The target is a putative transcriptional regulator from Lewinellaceae, possibly a single domain of it.

Target sequence: MQSPPTASELAILQLLWDNGPLTVRQVHDALSEEKEVGYTTTLKTMQVMLDRGFLTREAQGRGHIYAAAIAKEDTQDKLLDNFLDRTFGGSVKGLVMRALGNRKASRKDIQELKALIDRLENEDQ

Starting nanobody: QVQLVESGGGLVQAGGSLRLSCAVSGRTVSDYTMGWFRQAPGKEREFVAGILRRSDKTYVADSAKGRFTISRDNAKNSVYLQMDSLKPEDTALYYCAATSRELKVVAVGASAYDYWGQGTQVTVSS

The predicted pose of the binder on its target:
């Protein structure tokens, strides 16, 4: 069983999911805007990710471009399931009630969530 | 919908210059990340230069760095590729490409671009 992406690996995946294929230099430059990261550290991380099957690599000119090899939604679902199981005992209700209780949702967000809940209730049948 | 028309290609001697144009119609050019790609016979299409939507941020491939410059002219709704110090290796069909995806980095993979022109030929003689 393959371990989930580390925080550093997920940051790289998010860049590639958002922007499409990128060079190591582009990934490094984007990560460096948020915190200090060495180029060789980024290169080594991406090489490990190739070996783990998280990335693919293609030649382009004299260099390489890298793309995410695993789907964003599948990865997020697996991470969410693990978090849900470990922290909320598998209770979707518990998770949702804690998220809404933080008062981060706008009135518009709440209205959209109510519409979603109504739709799900009708489809459950 | 958005249409892209390249022009400015031709035959030029090594060391010469050309300016390619990509006229954008149907939509505002600054709403797109614009890229130039090229494809030589028998080779895969490769990124040359790009300019990020709603931004002055550009990216130029290593093979063209220092020789090629991308720019956008909002008044003419166009992007340009200024090509200086041309080499025979630059001989290719040059394509203009566009995407409205909300990118934060100039995409270098062709798969990130949704709209493509038909291309303009650049031939550099030795």
């Amino acid at each position: 069983m393959q371990s989930p992406p580390t925080a550093s690996e997920l940051a790289i995946l998010q860049l590639l999911w958002d922007n499409g294929p990128l060079t190591v230099r582009q990934v490094h430059d984007a990560l460096s805007e948020e915190k200090e990261v060495g180029y060789t550290t980024t290169l080594k991380t991406m090489q490990v990710m190739l070996d783990r099957g998280f990335l693919t690599r293609e030649a382009q000119g004299r260099g390489h471009i890298y793309a995410a090899a695993i789907a964003k939604e599948d990865t997020q679902d697996k991470l969410l399931d693990n978090f849900l199981d470990r922290t909320f005992g598998g209770s979707v209700k518990g998770l949702v009630m804690r998220a809404l209780g933080n008062r981060k949702a706008s009135r518009k967000d709440i209205q959209e969530l109510k519409a979603l809940i109504d739709r799900l209730e009708n489809e459950d049948q | 919908q958005v249409q892209l028309v390249e022009s400015g290609g031709g035959l030029v001697q090594a060391g010469g210059s050309l300016r390619l144009s990509c006229a954008v119609s149907g939509r505002t050019v600054s709403d797109y990340t614009m890229g130039w790609f090229r494809q030589a016979p028998g080779k895969e299409r490769e990124f040359v230069a790009g300019i990020l939507r709603r931004s002055d941020k550009t990216y130029v491939a290593d093979s063209a760095k220092g020789r090629f410059t991308i720019s956008r002219d909002n008044a003419k709704n166009s992007v340009y590729l200024q090509m200086d110090s041309l080499k025979p290796e630059d001989t290719a069909l040059y394509y203009c490409a566009a995407t409205s995806r909300e990118l934060k980095v100039v995409a270098v993979g062709a798969s990130a671009y949704d709209y493509w022109g038909q291309g303009t030929q650049v031939t550099v003689s030795s």

Residues are numbered sequentially along each chain, with no antibody scheme. All structures are predicted, and each effect is judged from the modelled interface rather than measured in a lab.

The starting design sits mainly on its CDR3. Binder residues L103 to V105 gather around the target's N19, V105 also touches L22 and Q26, and V106 makes a backbone hydrogen bond to Q26. Binder R101 bonds to the backbone of target W17 and D18, while V108 reaches toward the strand residues Q60 and I65. From CDR2, Y59 rests against target Q26, and framework residues E46 and F47 meet target Q60 and G61. This design is the first reference, and a variant replaces the reference only by ranking better.

## V to I at position 108

Binder V108 lies against target L22, Q26 and I65, with a backbone hydrogen bond to Q60. With isoleucine, the variant ranks far worse. The model cannot place it reliably, so a tight fit around valine is only an inference.

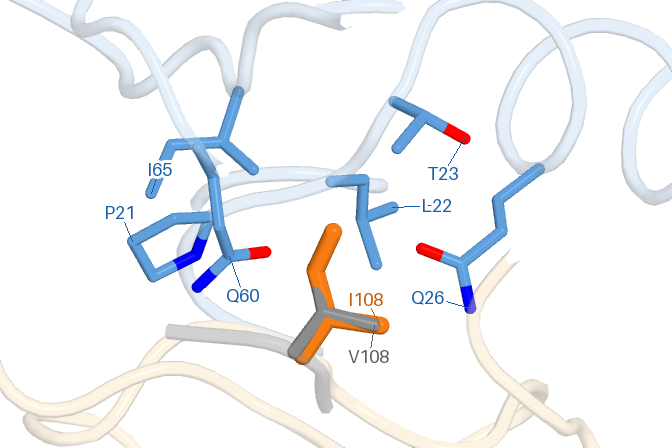
V to I at position 108 near target L22, Q26, Q60 and I65, with the old side chain gray, the new one orange and target residues blue. In every panel, a dashed line is a polar contact in that particular model; a bond that most other predictions lack is treated as absent in the text.

## Y to T at position 59

The binder's Y59 rests on Q26 in a target helix. Changing it to threonine is expected to reduce affinity sharply. No dependable pose emerges; threonine may be too short to cover Q26 as the ring does.

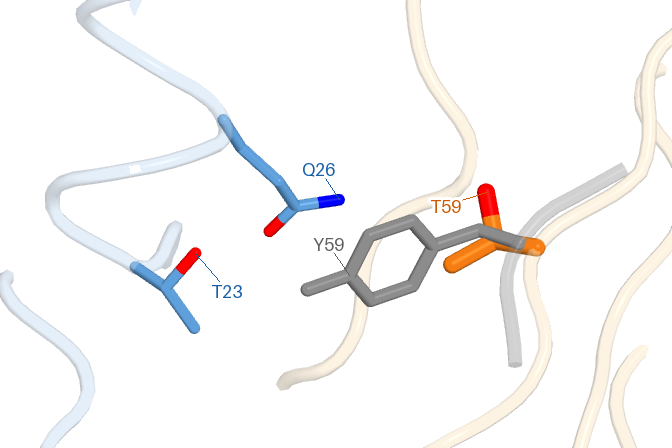
Y to T at position 59, beside target T23 and Q26.

## A to M at position 112

In CDR3, A112 only grazes target N19. The methionine variant ranks better and becomes the reference. M112 lies against target G20, and binder Y59 gains a hydrogen bond to T23, although E46 and F47 lose contacts with target Q60 and R101 loses its bond to D18. A longer nonpolar side chain plausibly helps by covering the loop backbone that glycine leaves exposed.

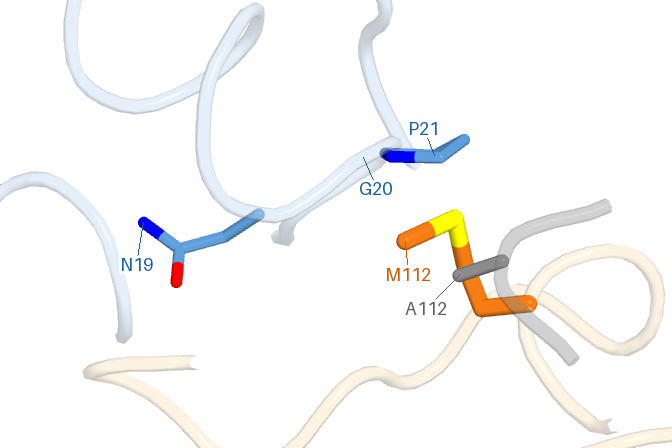
A to M at position 112, by target N19, G20 and P21.

## V to K at position 108

In the new reference, V108's steady contact is its backbone bond to target Q60. Lysine here ranks far worse and leaves the pose uncertain. A long, charged side chain probably suits the neighbourhood of target L22 and I65 poorly.

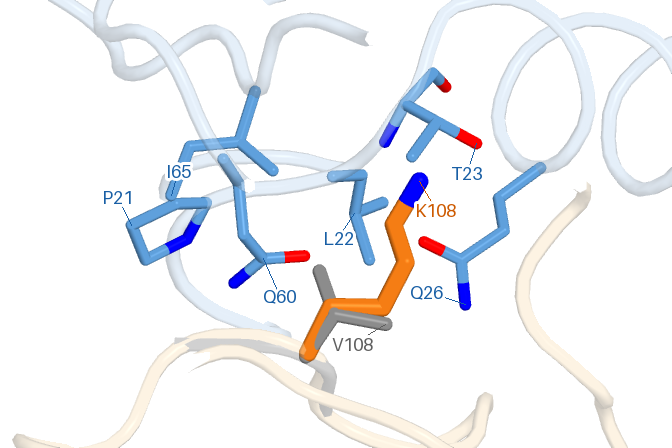
V to K at position 108, overlaid on the earlier pose near target L22, Q60 and I65.

## V to L at position 108

Leucine replaces the same Q60-bonded valine, and the change is expected to reduce affinity. L108 touches target L22 and Q26 but lacks the Q60 bond. Binder K104 gains a salt bridge to E34 and M112 touches N19, while Y59 loses T23 and V105 loses Q26. Leucine's shape may disturb how the loop sits, though the contacts do not explain why it is tolerated more than isoleucine.

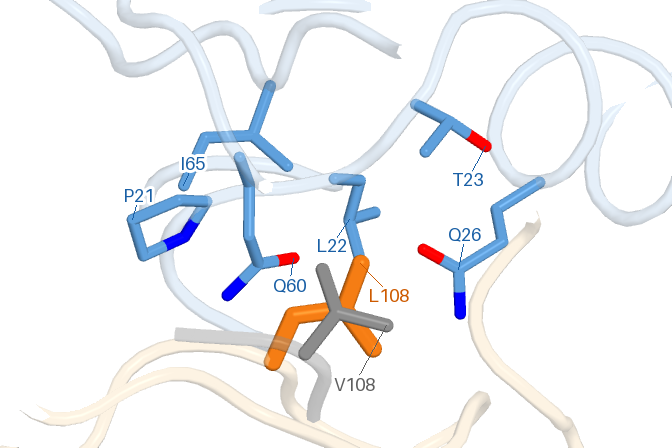
V to L at position 108, among target L22, Q26, Q60 and I65.

## L to K at position 103

Binder L103 leans on target N19. With lysine, the design ranks worse. Yet K103 touches both D18 and N19 and bonds to the D18 backbone, and the framework gains contacts with target Q60 and G61. These additions do not account for the drop; a nonpolar side chain may simply suit the spot better.

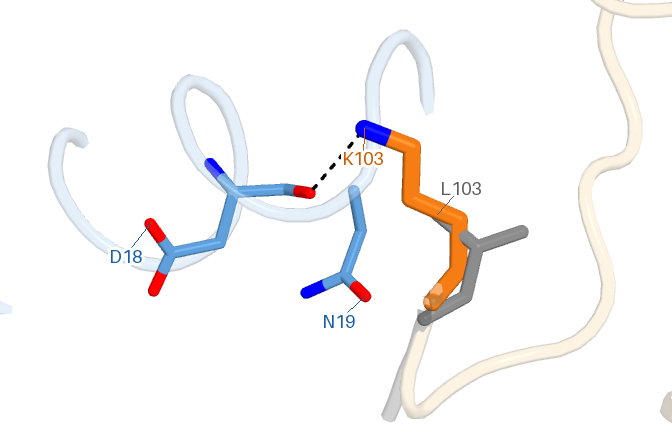
L to K at position 103, next to target D18 and N19.

## V to N at position 108

Asparagine brings a polar group to the position whose backbone bonds to target Q60. A large loss of affinity is predicted. N108 hydrogen-bonds to Q26 and touches I65, but the Q60 bond is gone, and M112 takes up contact with target N19 as L103 loses it. The new polar bond apparently cannot replace valine's fit.

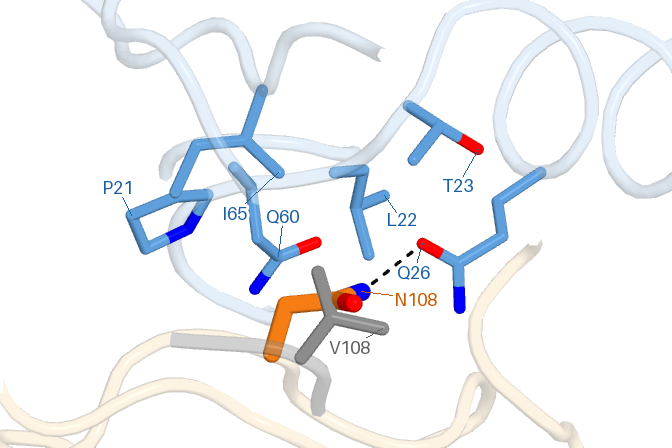
V to N at position 108, with target Q26, Q60 and I65.

## K to R at position 57

In CDR2, K57 forms a salt bridge with target E33. Arginine ranks worse. The bridge survives, but binder V105 loses contact with target Q26. Charge alone therefore seems insufficient, and the bulkier group may shift the binder slightly.

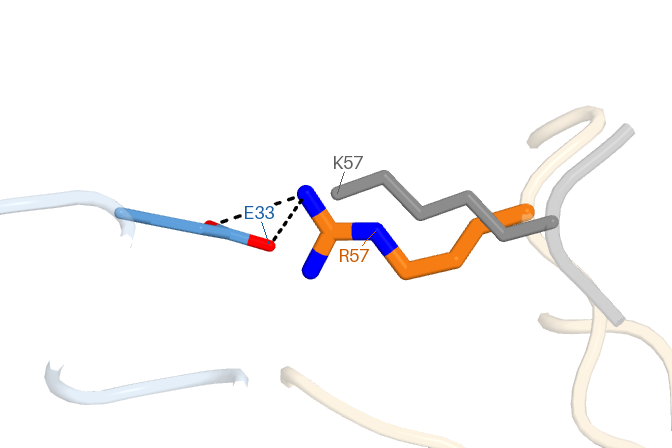
K to R at position 57, facing target E33.

## V to T at position 108

Threonine keeps the shape of the Q60-bonded valine while exchanging a methyl for a hydroxyl. The variant ranks far worse, with no settled placement on the target. Because size hardly changes, this suggests that valine's nonpolar character matters.

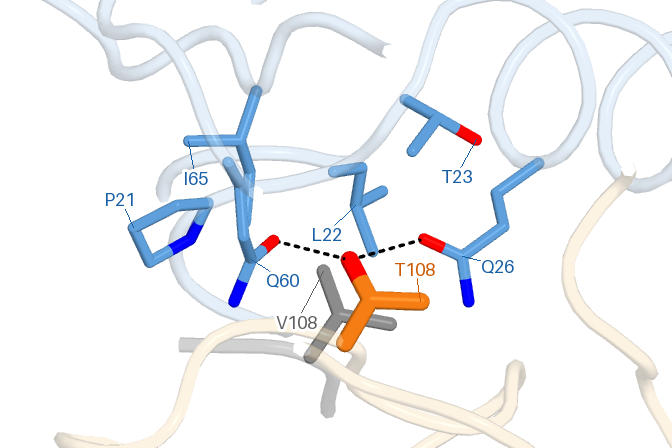
V to T at position 108, near target L22, Q26, Q60 and I65.

## Y to Q at position 59

Binder Y59 now both covers target Q26 and hydrogen-bonds to T23. Glutamine in its place is expected to reduce affinity greatly. Q59 makes no lasting contact and the binder shifts: V106 and V108 lose their backbone bonds to Q26 and Q60, while A107 picks up Q26 and M112 touches N19. Taken with threonine, this suggests that polarity cannot substitute for the ring's breadth and reach.

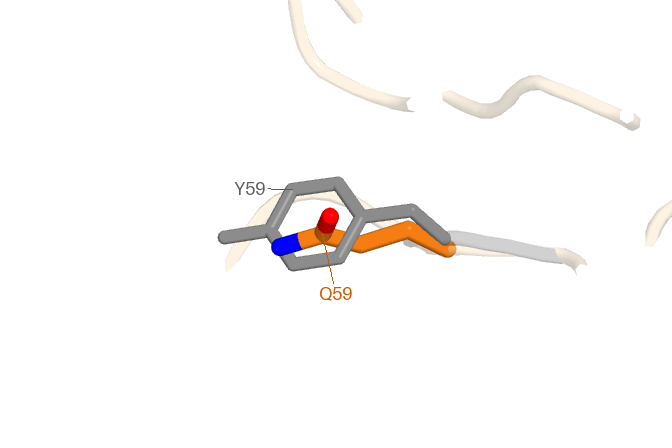
Y to Q at position 59, with the old binder overlaid on the new pose and no target residue near enough to draw.

## M to Y at position 112

Binder M112 covers target G20. The tyrosine variant ranks about the same, so methionine stays. Y112 spreads over N19, G20 and P21, binder E46 and F47 regain their Q60 contacts, and V108 touches I65. The loop seems to accept either large side chain, with no evident reward for wider coverage.

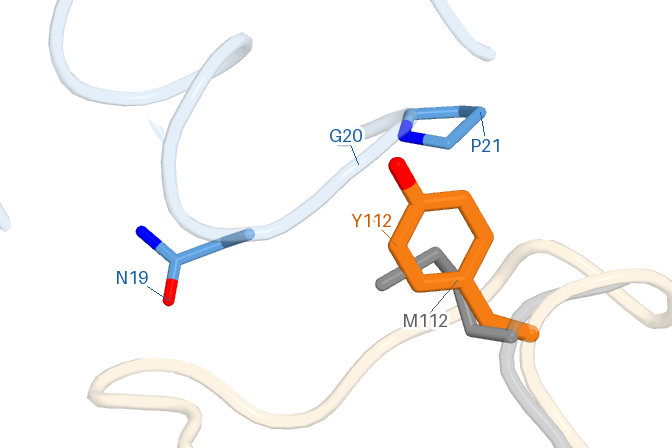
M to Y at position 112, over target N19, G20 and P21.

## G to R at position 109

Binder G109 makes only glancing contact with target P21. Arginine is expected to enhance affinity, and this variant becomes the reference, carrying M112 with it. R109 lies along P21 and I65 and forms a salt bridge with E58, while binder F47 recovers its backbone bond to Q60. The likely advantage is that arginine's aliphatic stem covers nonpolar surface while its tip reaches an acid.

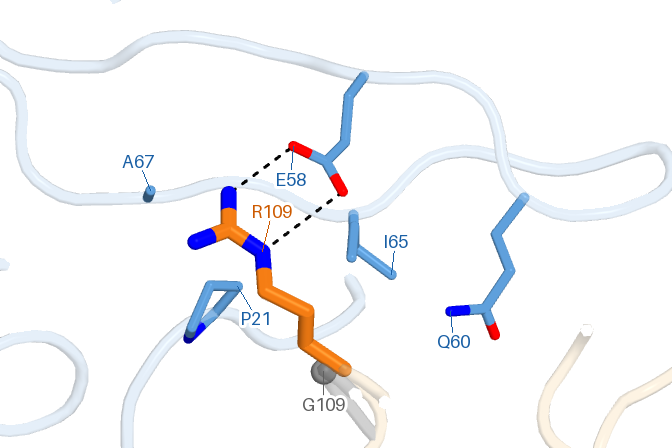
G to R at position 109, with target P21, E58 and I65.

## V to T at position 105

Binder V105 touches target N19, L22 and Q26, and its backbone bonds to N19. The change to threonine ranks far worse. The model finds no reliable pose, perhaps because a hydroxyl is costly to bury against L22.

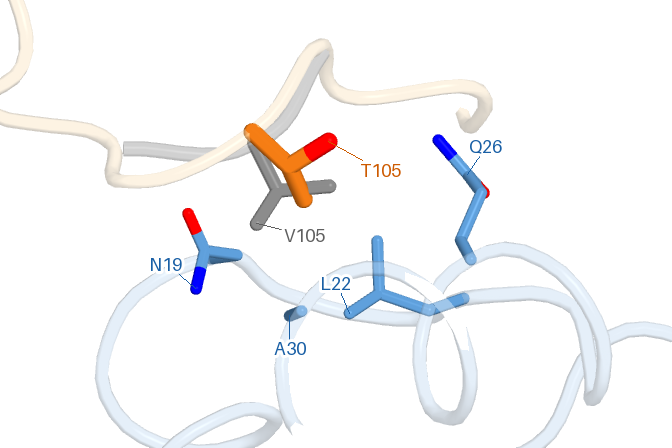
V to T at position 105, among target N19, L22, Q26 and A30.

## V to H at position 108

In this reference, V108 bonds to target Q60 through its backbone and touches I65. Histidine is predicted to reduce affinity steeply. Its placement is unresolved, but a bulky, polar ring departs from valine in both of the properties that appear to matter here.

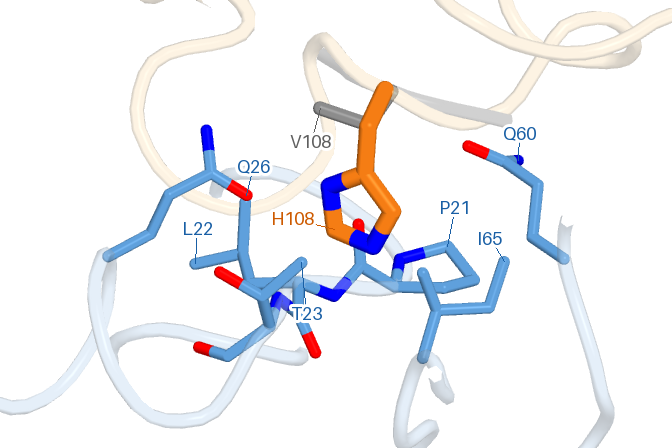
V to H at position 108, overlaid on the earlier pose near target L22, Q60 and I65.

## K to G at position 104

Binder K104 engages target N19 through a backbone hydrogen bond. Glycine ranks far worse and yields no trustworthy pose. Since glycine could in principle make the same bond, the contacts offer no direct explanation; added flexibility may unsettle CDR3.

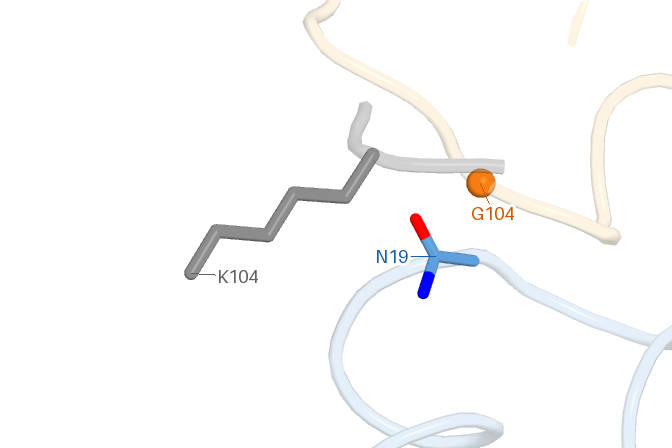
K to G at position 104, overlaid on the earlier pose beside target N19.

## L to I at position 103

Isoleucine replaces the leucine resting on target N19. The ranking is essentially unchanged, and the reference keeps leucine. I103 still touches N19, and binder E46 gains contact with target Q60. Given the lysine result, nonpolar character seems more important here than exact branching.

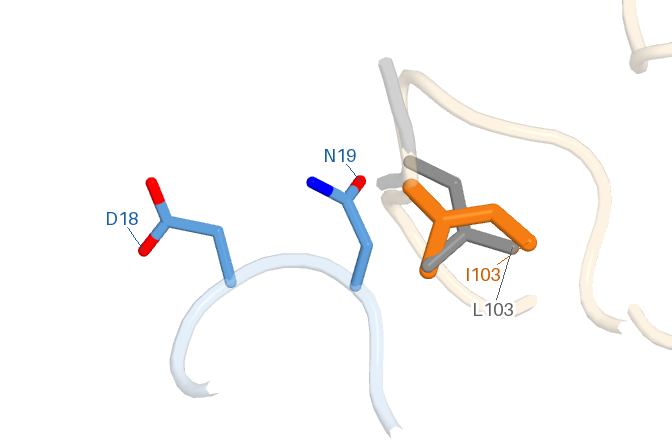
L to I at position 103, next to target D18 and N19.

## K to Y at position 57

Tyrosine replaces the lysine paired with target E33. This change is expected to reduce affinity. Y57 holds no steady contact with the target, so the lost salt bridge is the likely cost.

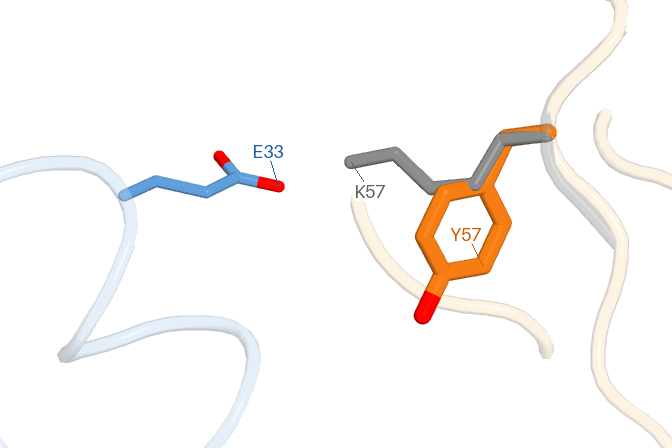
K to Y at position 57, near target E33.

## What this target wants

The best design combines A to M at position 112 with G to R at position 109. It ranks far better than the start, and its predicted interface is moderately confident.

Final sequence: QVQLVESGGGLVQAGGSLRLSCAVSGRTVSDYTMGWFRQAPGKEREFVAGILRRSDKTYVADSAKGRFTISRDNAKNSVYLQMDSLKPEDTALYYCAATSRELKVVAVRASMYDYWGQGTQVTVSS

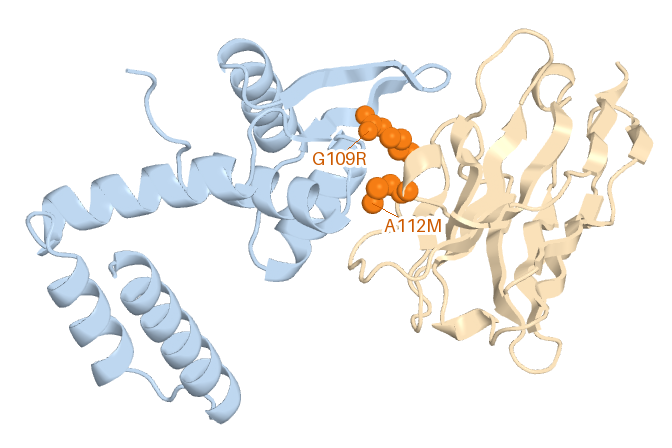
The final complex, with the target pale blue, the binder pale orange and the side chains that differ from the start as orange spheres.

The predictions favor a CDR3 whose backbone bonds to target N19, Q26 and Q60, with compact nonpolar valines at binder positions 105 and 108. Even threonine ranks far worse at either, and every replacement tried at 108 ranks lower, hydrophobic ones included. Position 103 accepts leucine or isoleucine more readily than lysine, and glycine is best avoided at 104.

In CDR2, the model prefers tyrosine at 59, against target T23 and Q26, and lysine at 57, paired with E33. Framework E46 and F47 add hydrogen bonds at target G61 and Q60. Binder K65 sits close to the like-charged target R25, a possible liability that remains untested.

Both predicted gains come from enlarging small residues that scarcely reach the target. Position 109 favors arginine, spanning P21 and I65 to meet E58, and position 112 favors a large side chain, methionine or tyrosine, over the loop at G20 and P21. Overall, the predictions favor filling such gaps while leaving the closely fitted core intact.